How does a protein get a grip on a surface where charged groups, aromatic rings and exposed loop backbone lie side by side? Each polar group it covers gives up water and needs a partner in return. That is the problem posed by our target, a bacterial UBP-type domain-containing protein.

Here is the target, possibly one domain of the whole: MLNERCIHIKALATMKHPKRRECEECVQIGAEWVHLRTCQECGGTRCCDSSPRKHASKHARATKHPVIASAGPGERWLYCYPDDAFAEY

And here is our starting nanobody: QLQLVESGGGLVQPGGSLRLSCEASGFTVSSYEMGWYRQAPGKQRELVAFITLYGKTVYADSVKGRFTISRDNAKNTVYLQMNSLRPEDTAIYYCAAVVYRGPRERHYWGKGTPVTVSS

Co-folded model of the target and the binder:
């Protein structure tokens, strides 16, 4: 039980996975990314905070979508922004 | 103890080149994601170049095509080759090892090496 009080993670019925291993906003502007995150609300894949553009956290701040999953190979974790909750699966 | 020591900074004319070195001790550079960052006066520290555990290199838009990050595991050193330098590249350059806990990033910073590009 990684975080029993995070209702946003508990509410996930199925996982959303990236359709392509790319940041959807970076490709439109020719920018580069380090790691990728997939929003569990809308399914979009965006670059992490180590990346120059930080699209994933900007998107979460703008939309209030609560949960991301790592899109990295072999990485099986979720993060909830409002609860500051981390969970492995 | 983890330690990063940058070197190779200095004064250079526009169009010139410099090679920055970041020698690590207390850890192996190939075991961590590594980056070069810079901070100009009055500005926030920004990513310049990054190398992942799998060897992918990533560059800020402003330096792409001019700067190259590389890693020499035998010397436990990360390099930043800077070509075609411009006055706007003037900054203190920092090496960092990046450690992750899920989505959270923690940077272990070097001391910084100043680079001045002026005519």
């Amino acid at each position: 039980m990684l975080n029993e009080r995070c209702i946003h993670i508990k509410a996930l019925a199925t996982m959303k996975h990236p359709k392509r291993r790319e940041c959807e906003e970076c490709v439109q502007i020719g920018a580069e990314w380090v790691h990728l995150r997939t929003c569990q609300e809308c399914g979009g894949t965006r670059c992490c905070d180590s990346s120059p553009r930080k699209h994933a956290s900007k998107h979460a701040r703008a939309t209030k979508h609560p949960v991301i999953a790592s899109a990295g190979p072999g990485e099986r974790w979720l993060y909830c922004y409002p609860d500051d909750a981390f969970a492995e699966y | 103890q983890l330690q990063l020591v940058e070197s190779g900074g200095g004064l250079v004319q526009p169009g010139g080149s410099l090679r920055l070195s970041c020698e690590a001790s207390g850890f192996t550079v190939s075991s961590y994601e590594m980056g070069w960052y810079r901070q100009a006066p009055g500005k926030q520290r920004e990513l310049v170049a990054f190398i992942t555990l799998y060897g992918k290199t990533v560059y800020a838009d402003s330096v792409k095509g001019r700067f190259t990050i590389s890693r020499d595991n035998a010397k436990n050193t990360v390099y930043l080759q800077m070509n075609s330098l411009r006055p706007e590249d003037t900054a203190i350059y920092y090496c960092a090892a990046v450690v992750y806990r899920g989505p959270r990033e923690r940077h272990y910073w070097g001391k910084g090496t100043p680079v001045t590009v002026s005519s």

Every structure and outcome here is computed, with no binding measurement behind it. Residues are numbered sequentially along each chain, without an antibody numbering scheme. Each mutant is made from, and compared with, the best binder so far, which we call the parent sequence.

## P103->D/R106->I

Due to P103->D/R106->I, both in CDR3, the predicted interaction is essentially undisturbed. P103 rests against target W77, Y79 and F86. Aspartate keeps Y79 and gains a salt bridge to target R37 and a hydrogen bond to Y81, but sits near the negative D49. Gains and costs may cancel. Position 106 makes no lasting contact either way, and we keep the parent sequence.

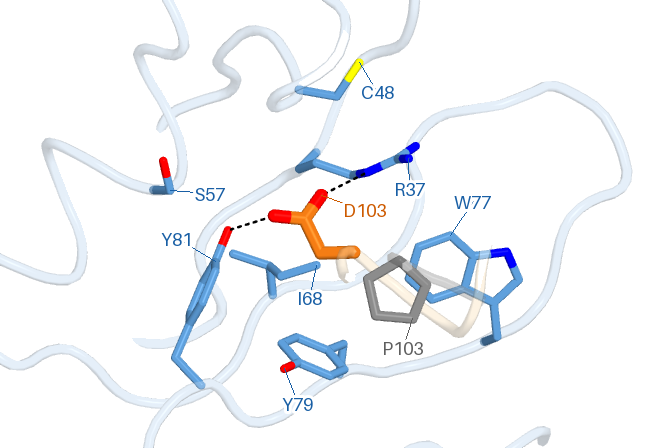
P103->D near target R37, W77, Y79 and Y81, with the old side chain gray, the new one orange and target residues blue. The close-ups each come from a single predicted structure, whose polar contacts are dashed; the description keeps to bonds found in a majority of the models.

## Y59->T/Y100->L

With Y59->T/Y100->L, the binder may well bind less avidly, the model says. In CDR2, the Y59 backbone hydrogen-bonds to target E32, while Y100 in CDR3 lies against target H35 and bonds to S50. The mutant cannot be placed reliably, so we cannot apportion blame, and we drop it.

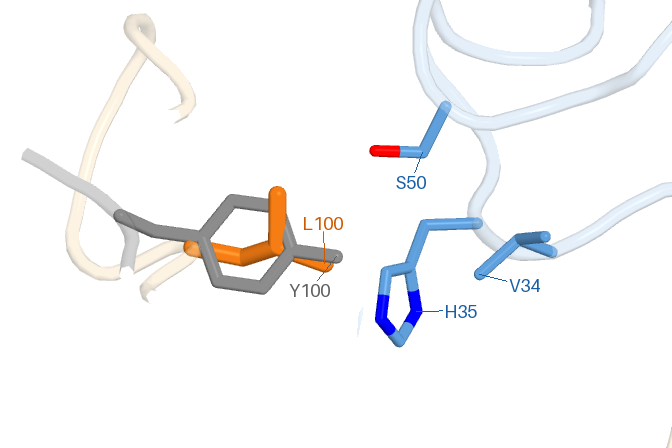
Y100->L beside target V34, H35 and S50.

## Y100->H

For Y100->H, the model expects binding to hold. Histidine only grazes target H35 and S50, and binder E105 loses its packing against target D49. That suggests the tyrosine's contacts contribute little overall. The parent sequence stays.

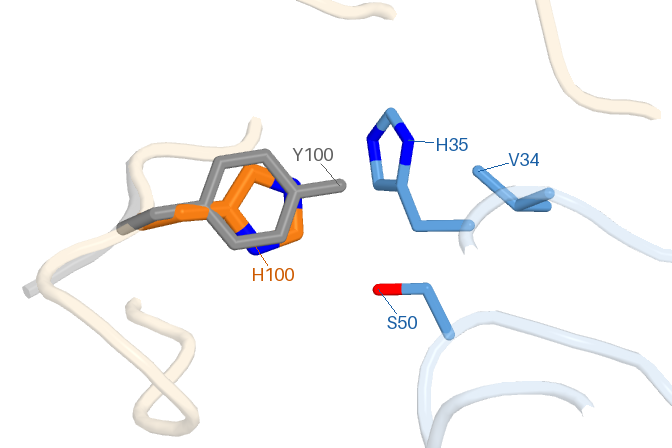
Y100->H with target V34, H35 and S50.

## E33->D/Y100->W

E33->D/Y100->W, when compared with the parent sequence, produces far looser predicted binding. E33, in CDR1, hydrogen-bonds to target H35, which binder Y100 also touches. Aspartate may fall short and tryptophan may crowd the spot, but there is no trustworthy pose to check. We keep neither.

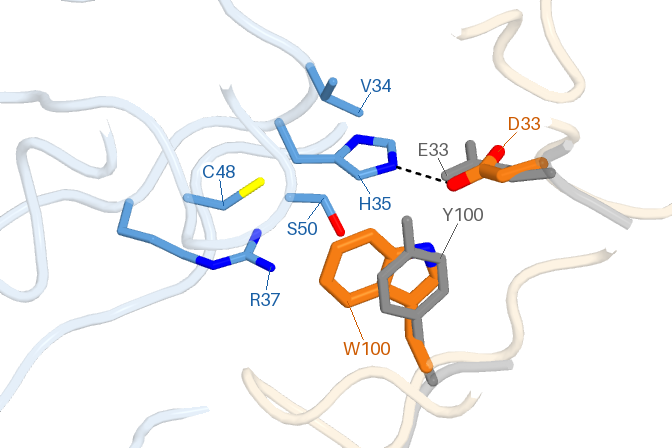
E33->D/Y100->W around target H35, R37 and S50.

## K56->E/R104->I

If K56->E/R104->I is tested, it is predicted to come out behind the parent sequence. K56 in CDR2 donates a hydrogen bond to the backbone of target W33, and R104 in CDR3 pairs with target D84. Neither replacement can do the same chemistry, and neither finds a stable contact. Either loss could matter, and both original residues stay.

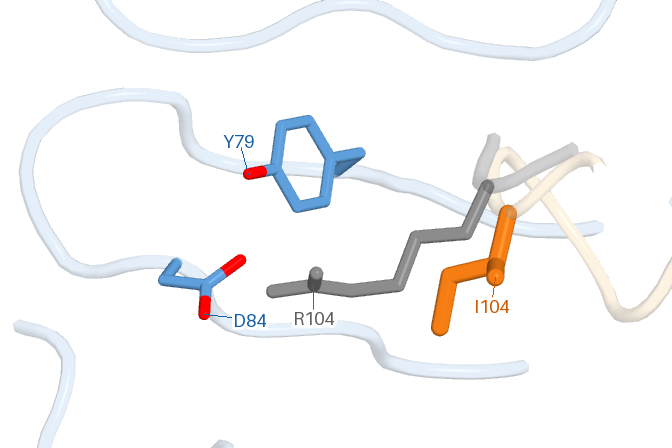
R104->I near target Y79 and D84.

## Y54->S/P103->D

Due to Y54->S/P103->D, the modelled interaction is reinforced, and this becomes the parent sequence. D103 again trades proline's packing on target W77 and F86 for bonds to R37 and Y81. Binder K56 and R101 gain hydrogen bonds to the backbone of target V34 and D84, respectively. Position 54, in CDR2, has no persistent contact before or after. Since the same aspartate brought no gain in different company, we cannot credit it alone.

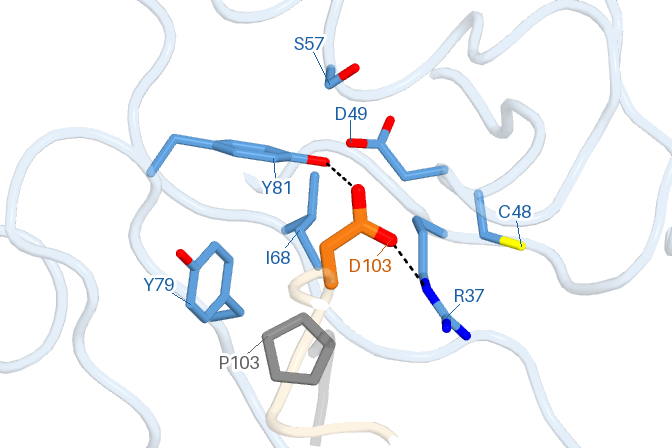
P103->D among target R37, D49, Y79 and Y81.

## K56->M/V58->K

With K56->M/V58->K, the binder is expected to bind far less avidly. In CDR2, K56 bonds to the backbone of target W33 and V34, and V58 nestles among target E32, W33, V34 and P52. Methionine cannot donate those bonds, and lysine may bury a charge. No convincing complex emerges, so we discard the pair.

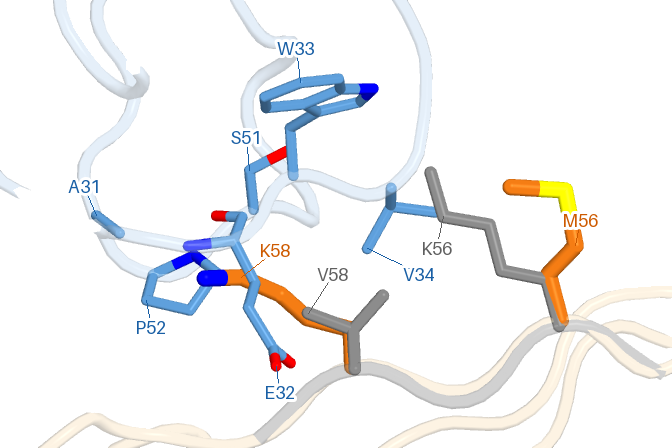
K56->M/V58->K overlaid on the parent's pose, near target E32, W33, V34 and P52.

## E33->L/G102->K

For E33->L/G102->K, the model expects binding to fall steeply. Leucine cannot keep the hydrogen bond to target H35. G102, in CDR3, just brushes target R37, W77, Y79 and F86, where lysine may be too long or repelled by the arginine. The mutant's placement is uncertain, and we leave it behind.

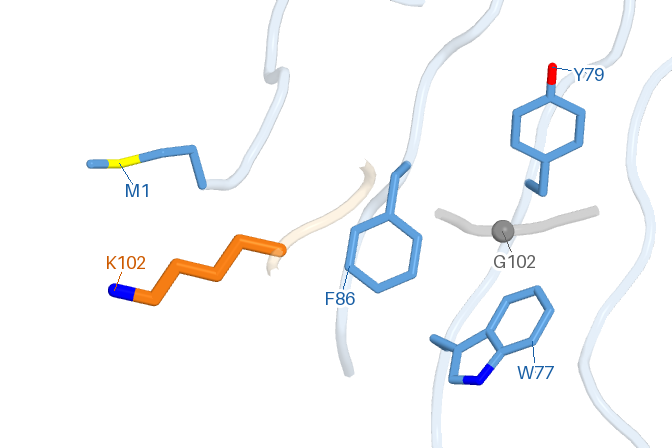
G102->K laid onto the parent's pose beside target W77, Y79 and F86.

## E105->N

E105->N in CDR3, compared with the parent sequence, produces roughly equivalent computed binding. Glutamate packs against target D49 and S50 and bonds to the serine's side chain and backbone. Asparagine keeps only the side-chain bond, and binder R101 lets go of target D84. Removing a negative charge near D49 may offset those losses. The parent sequence is unchanged.

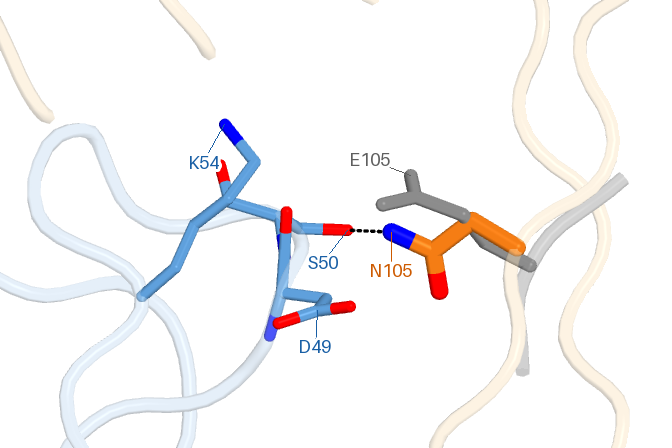
E105->N near target D49, S50 and K54.

## Y100->S

If Y100->S is tested, it should, by prediction, come out ahead of the parent sequence, so we adopt it. Serine gives up tyrosine's hydrogen bond and packing with target S50, and binder R101 releases target D84. Meanwhile, binder D103 gains a hydrogen bond to the backbone of target D49 and contact with I68. Perhaps a small residue lets CDR3 settle more comfortably.

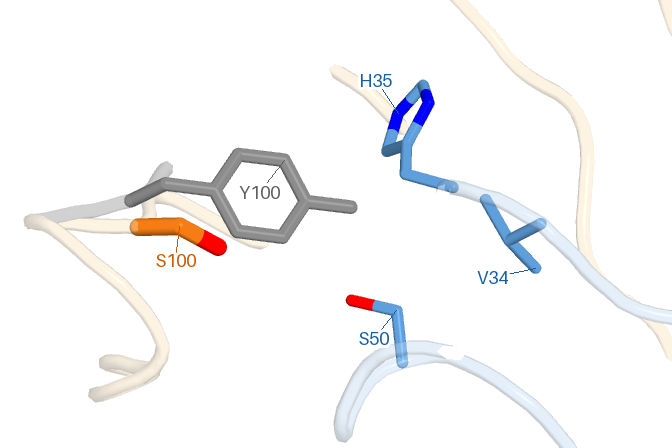
Y100->S beside target V34, H35 and S50.

## E105->N/R106->I

Due to E105->N/R106->I, the predicted interaction is greatly reinforced, and both mutations join the parent sequence. N105 again keeps only a hydrogen bond to target S50, and position 106 still has no regular partner. The contacts do not explain this gain. Each mutation appeared earlier in a mutant that merely drew level, so the combination, or the altered loop around it, may be what matters.

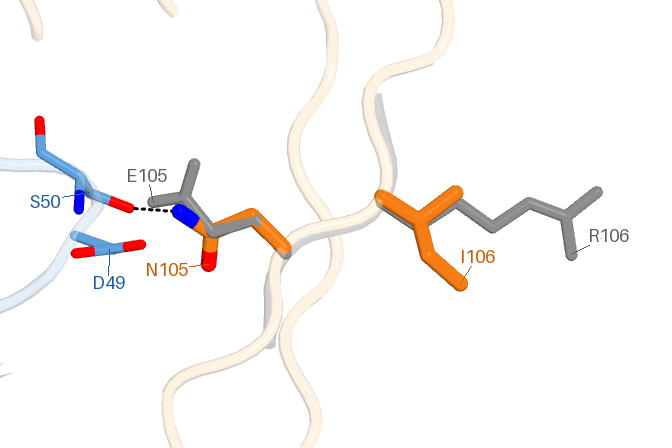
E105->N/R106->I with target D49 and S50.

## E33->H/V58->Y

With E33->H/V58->Y, the binder may well bind much less avidly, according to the model. These mutations replace the partner of target H35 and put a large ring where valine fits against target W33, V34 and P52. Crowding is plausible, though no dependable pose confirms it. We reject the pair.

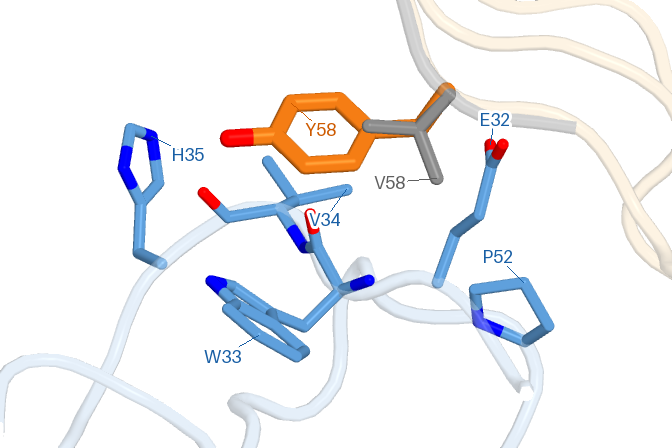
V58->Y superimposed on the parent's pose, among target E32, W33, V34 and P52.

## E33->D/N105->D

For E33->D/N105->D, the model expects binding to fall sharply. The shorter acid at 33 may miss target H35, while D105 brings negative charge back to the neighborhood of target D49 and S50. Without a settled pose, both explanations remain guesses. Neither mutation is kept.

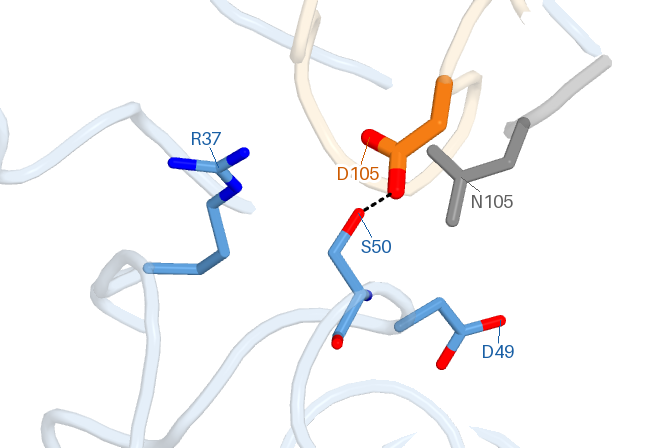
N105->D near target R37, D49 and S50.

## G102->V

G102->V, set against the parent sequence, produces far looser modelled binding, and glycine stays. Valine actually packs against target F86, which glycine only skims, so an added contact is no guarantee. This part of CDR3 probably needs glycine's small size or backbone freedom.

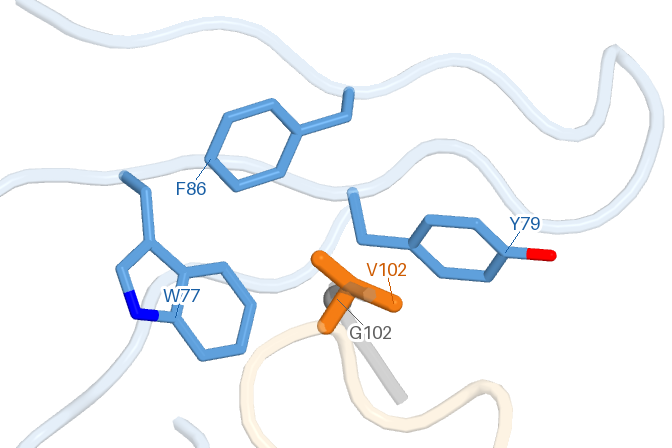
G102->V beside target W77, Y79 and F86.

## S54->D/D103->E

If S54->D/D103->E is tested, it is expected to trail the parent sequence, which we retain. Glutamate preserves the salt bridge to target R37 but loses the hydrogen bond to Y81, suggesting that length matters as well as charge. D54 makes no consistent contact, though its added charge could also contribute.

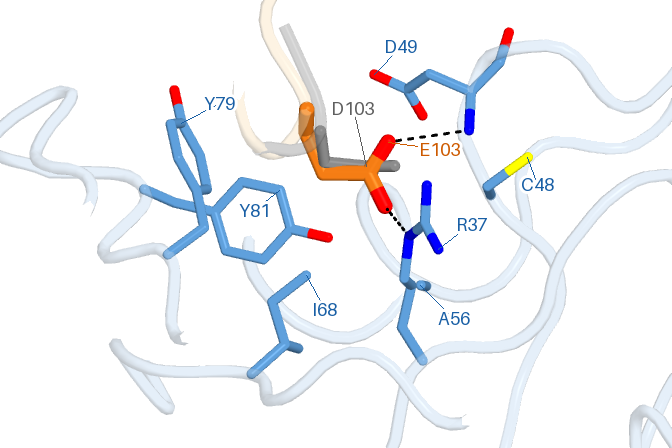
D103->E among target R37, D49, I68, Y79 and Y81.

## T52->Y

Due to T52->Y in CDR2, the computed interaction is severely undermined. Threonine only lightly touches target V34 and H35, and with tyrosine the model finds no clear way to dock. There may be no room for a ring, and we keep threonine.

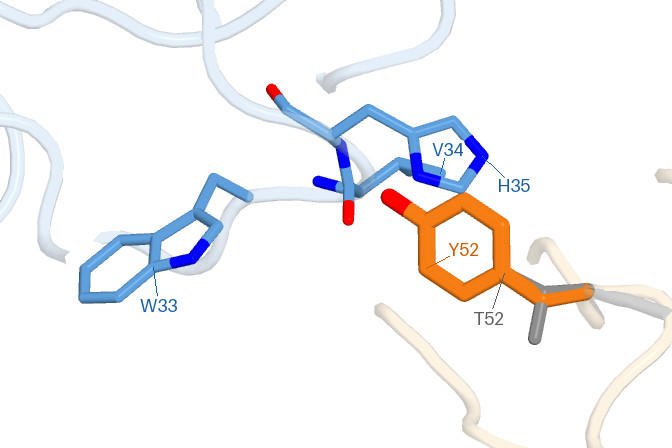
T52->Y placed on the parent's pose, near target W33, V34 and H35.

## F50->A

With F50->A in CDR2, the binder is predicted to bind far less avidly. The phenyl ring lies against target V34 and S50, and alanine probably leaves a hollow there, although the mutant's pose is unresolved. Phenylalanine stays.

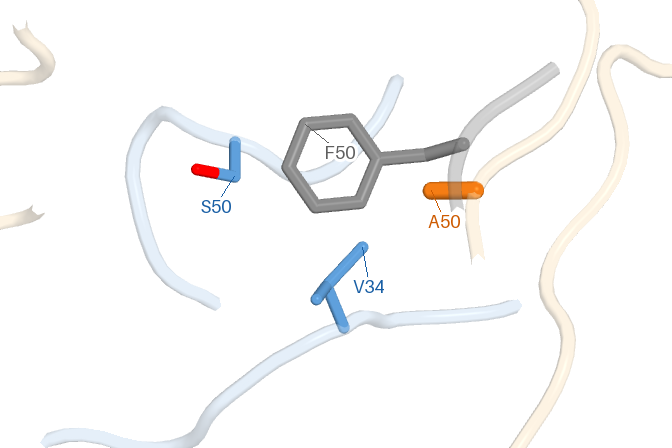
F50->A overlaid on the parent's pose, with target V34 and S50.

## What the predictions favor

The best design carries Y54->S/Y100->S/P103->D/E105->N/R106->I. Its interface is modelled with confidence, and its predicted binding is far better than that of the start.

Its sequence is: QLQLVESGGGLVQPGGSLRLSCEASGFTVSSYEMGWYRQAPGKQRELVAFITLSGKTVYADSVKGRFTISRDNAKNTVYLQMNSLRPEDTAIYYCAAVVSRGDRNIHYWGKGTPVTVSS

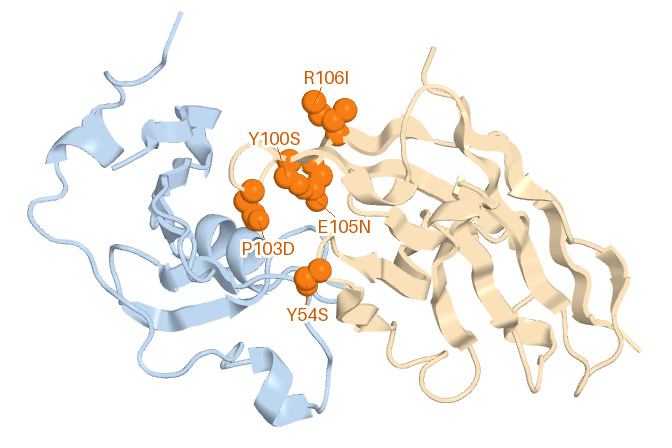
The final complex, with the target pale blue, the binder pale orange and side chains that differ from the start as orange spheres.

So what does this target want? Against its loops, the predictions favor a binder with an aromatic F50 and a compact, hydrophobic V58, with K56 donating hydrogen bonds to the backbone and E33 reaching target H35. Of these, only F50 is tested alone. The framework helps too: L47 rests on target P52, while D61 and K64 pair with target R53 and E32.

In CDR3, they favor a short acid at 103 to meet target R37 and Y81, glycine at 102, a small serine at 100 and a positive R104 opposite target D84. A neutral N105, bonding to target S50, is favored together with I106.

They argue against bulk at binder positions 52 and 102, against removing the ring at 50 and, more tentatively, against replacing E33 or putting a large or charged side chain at 58.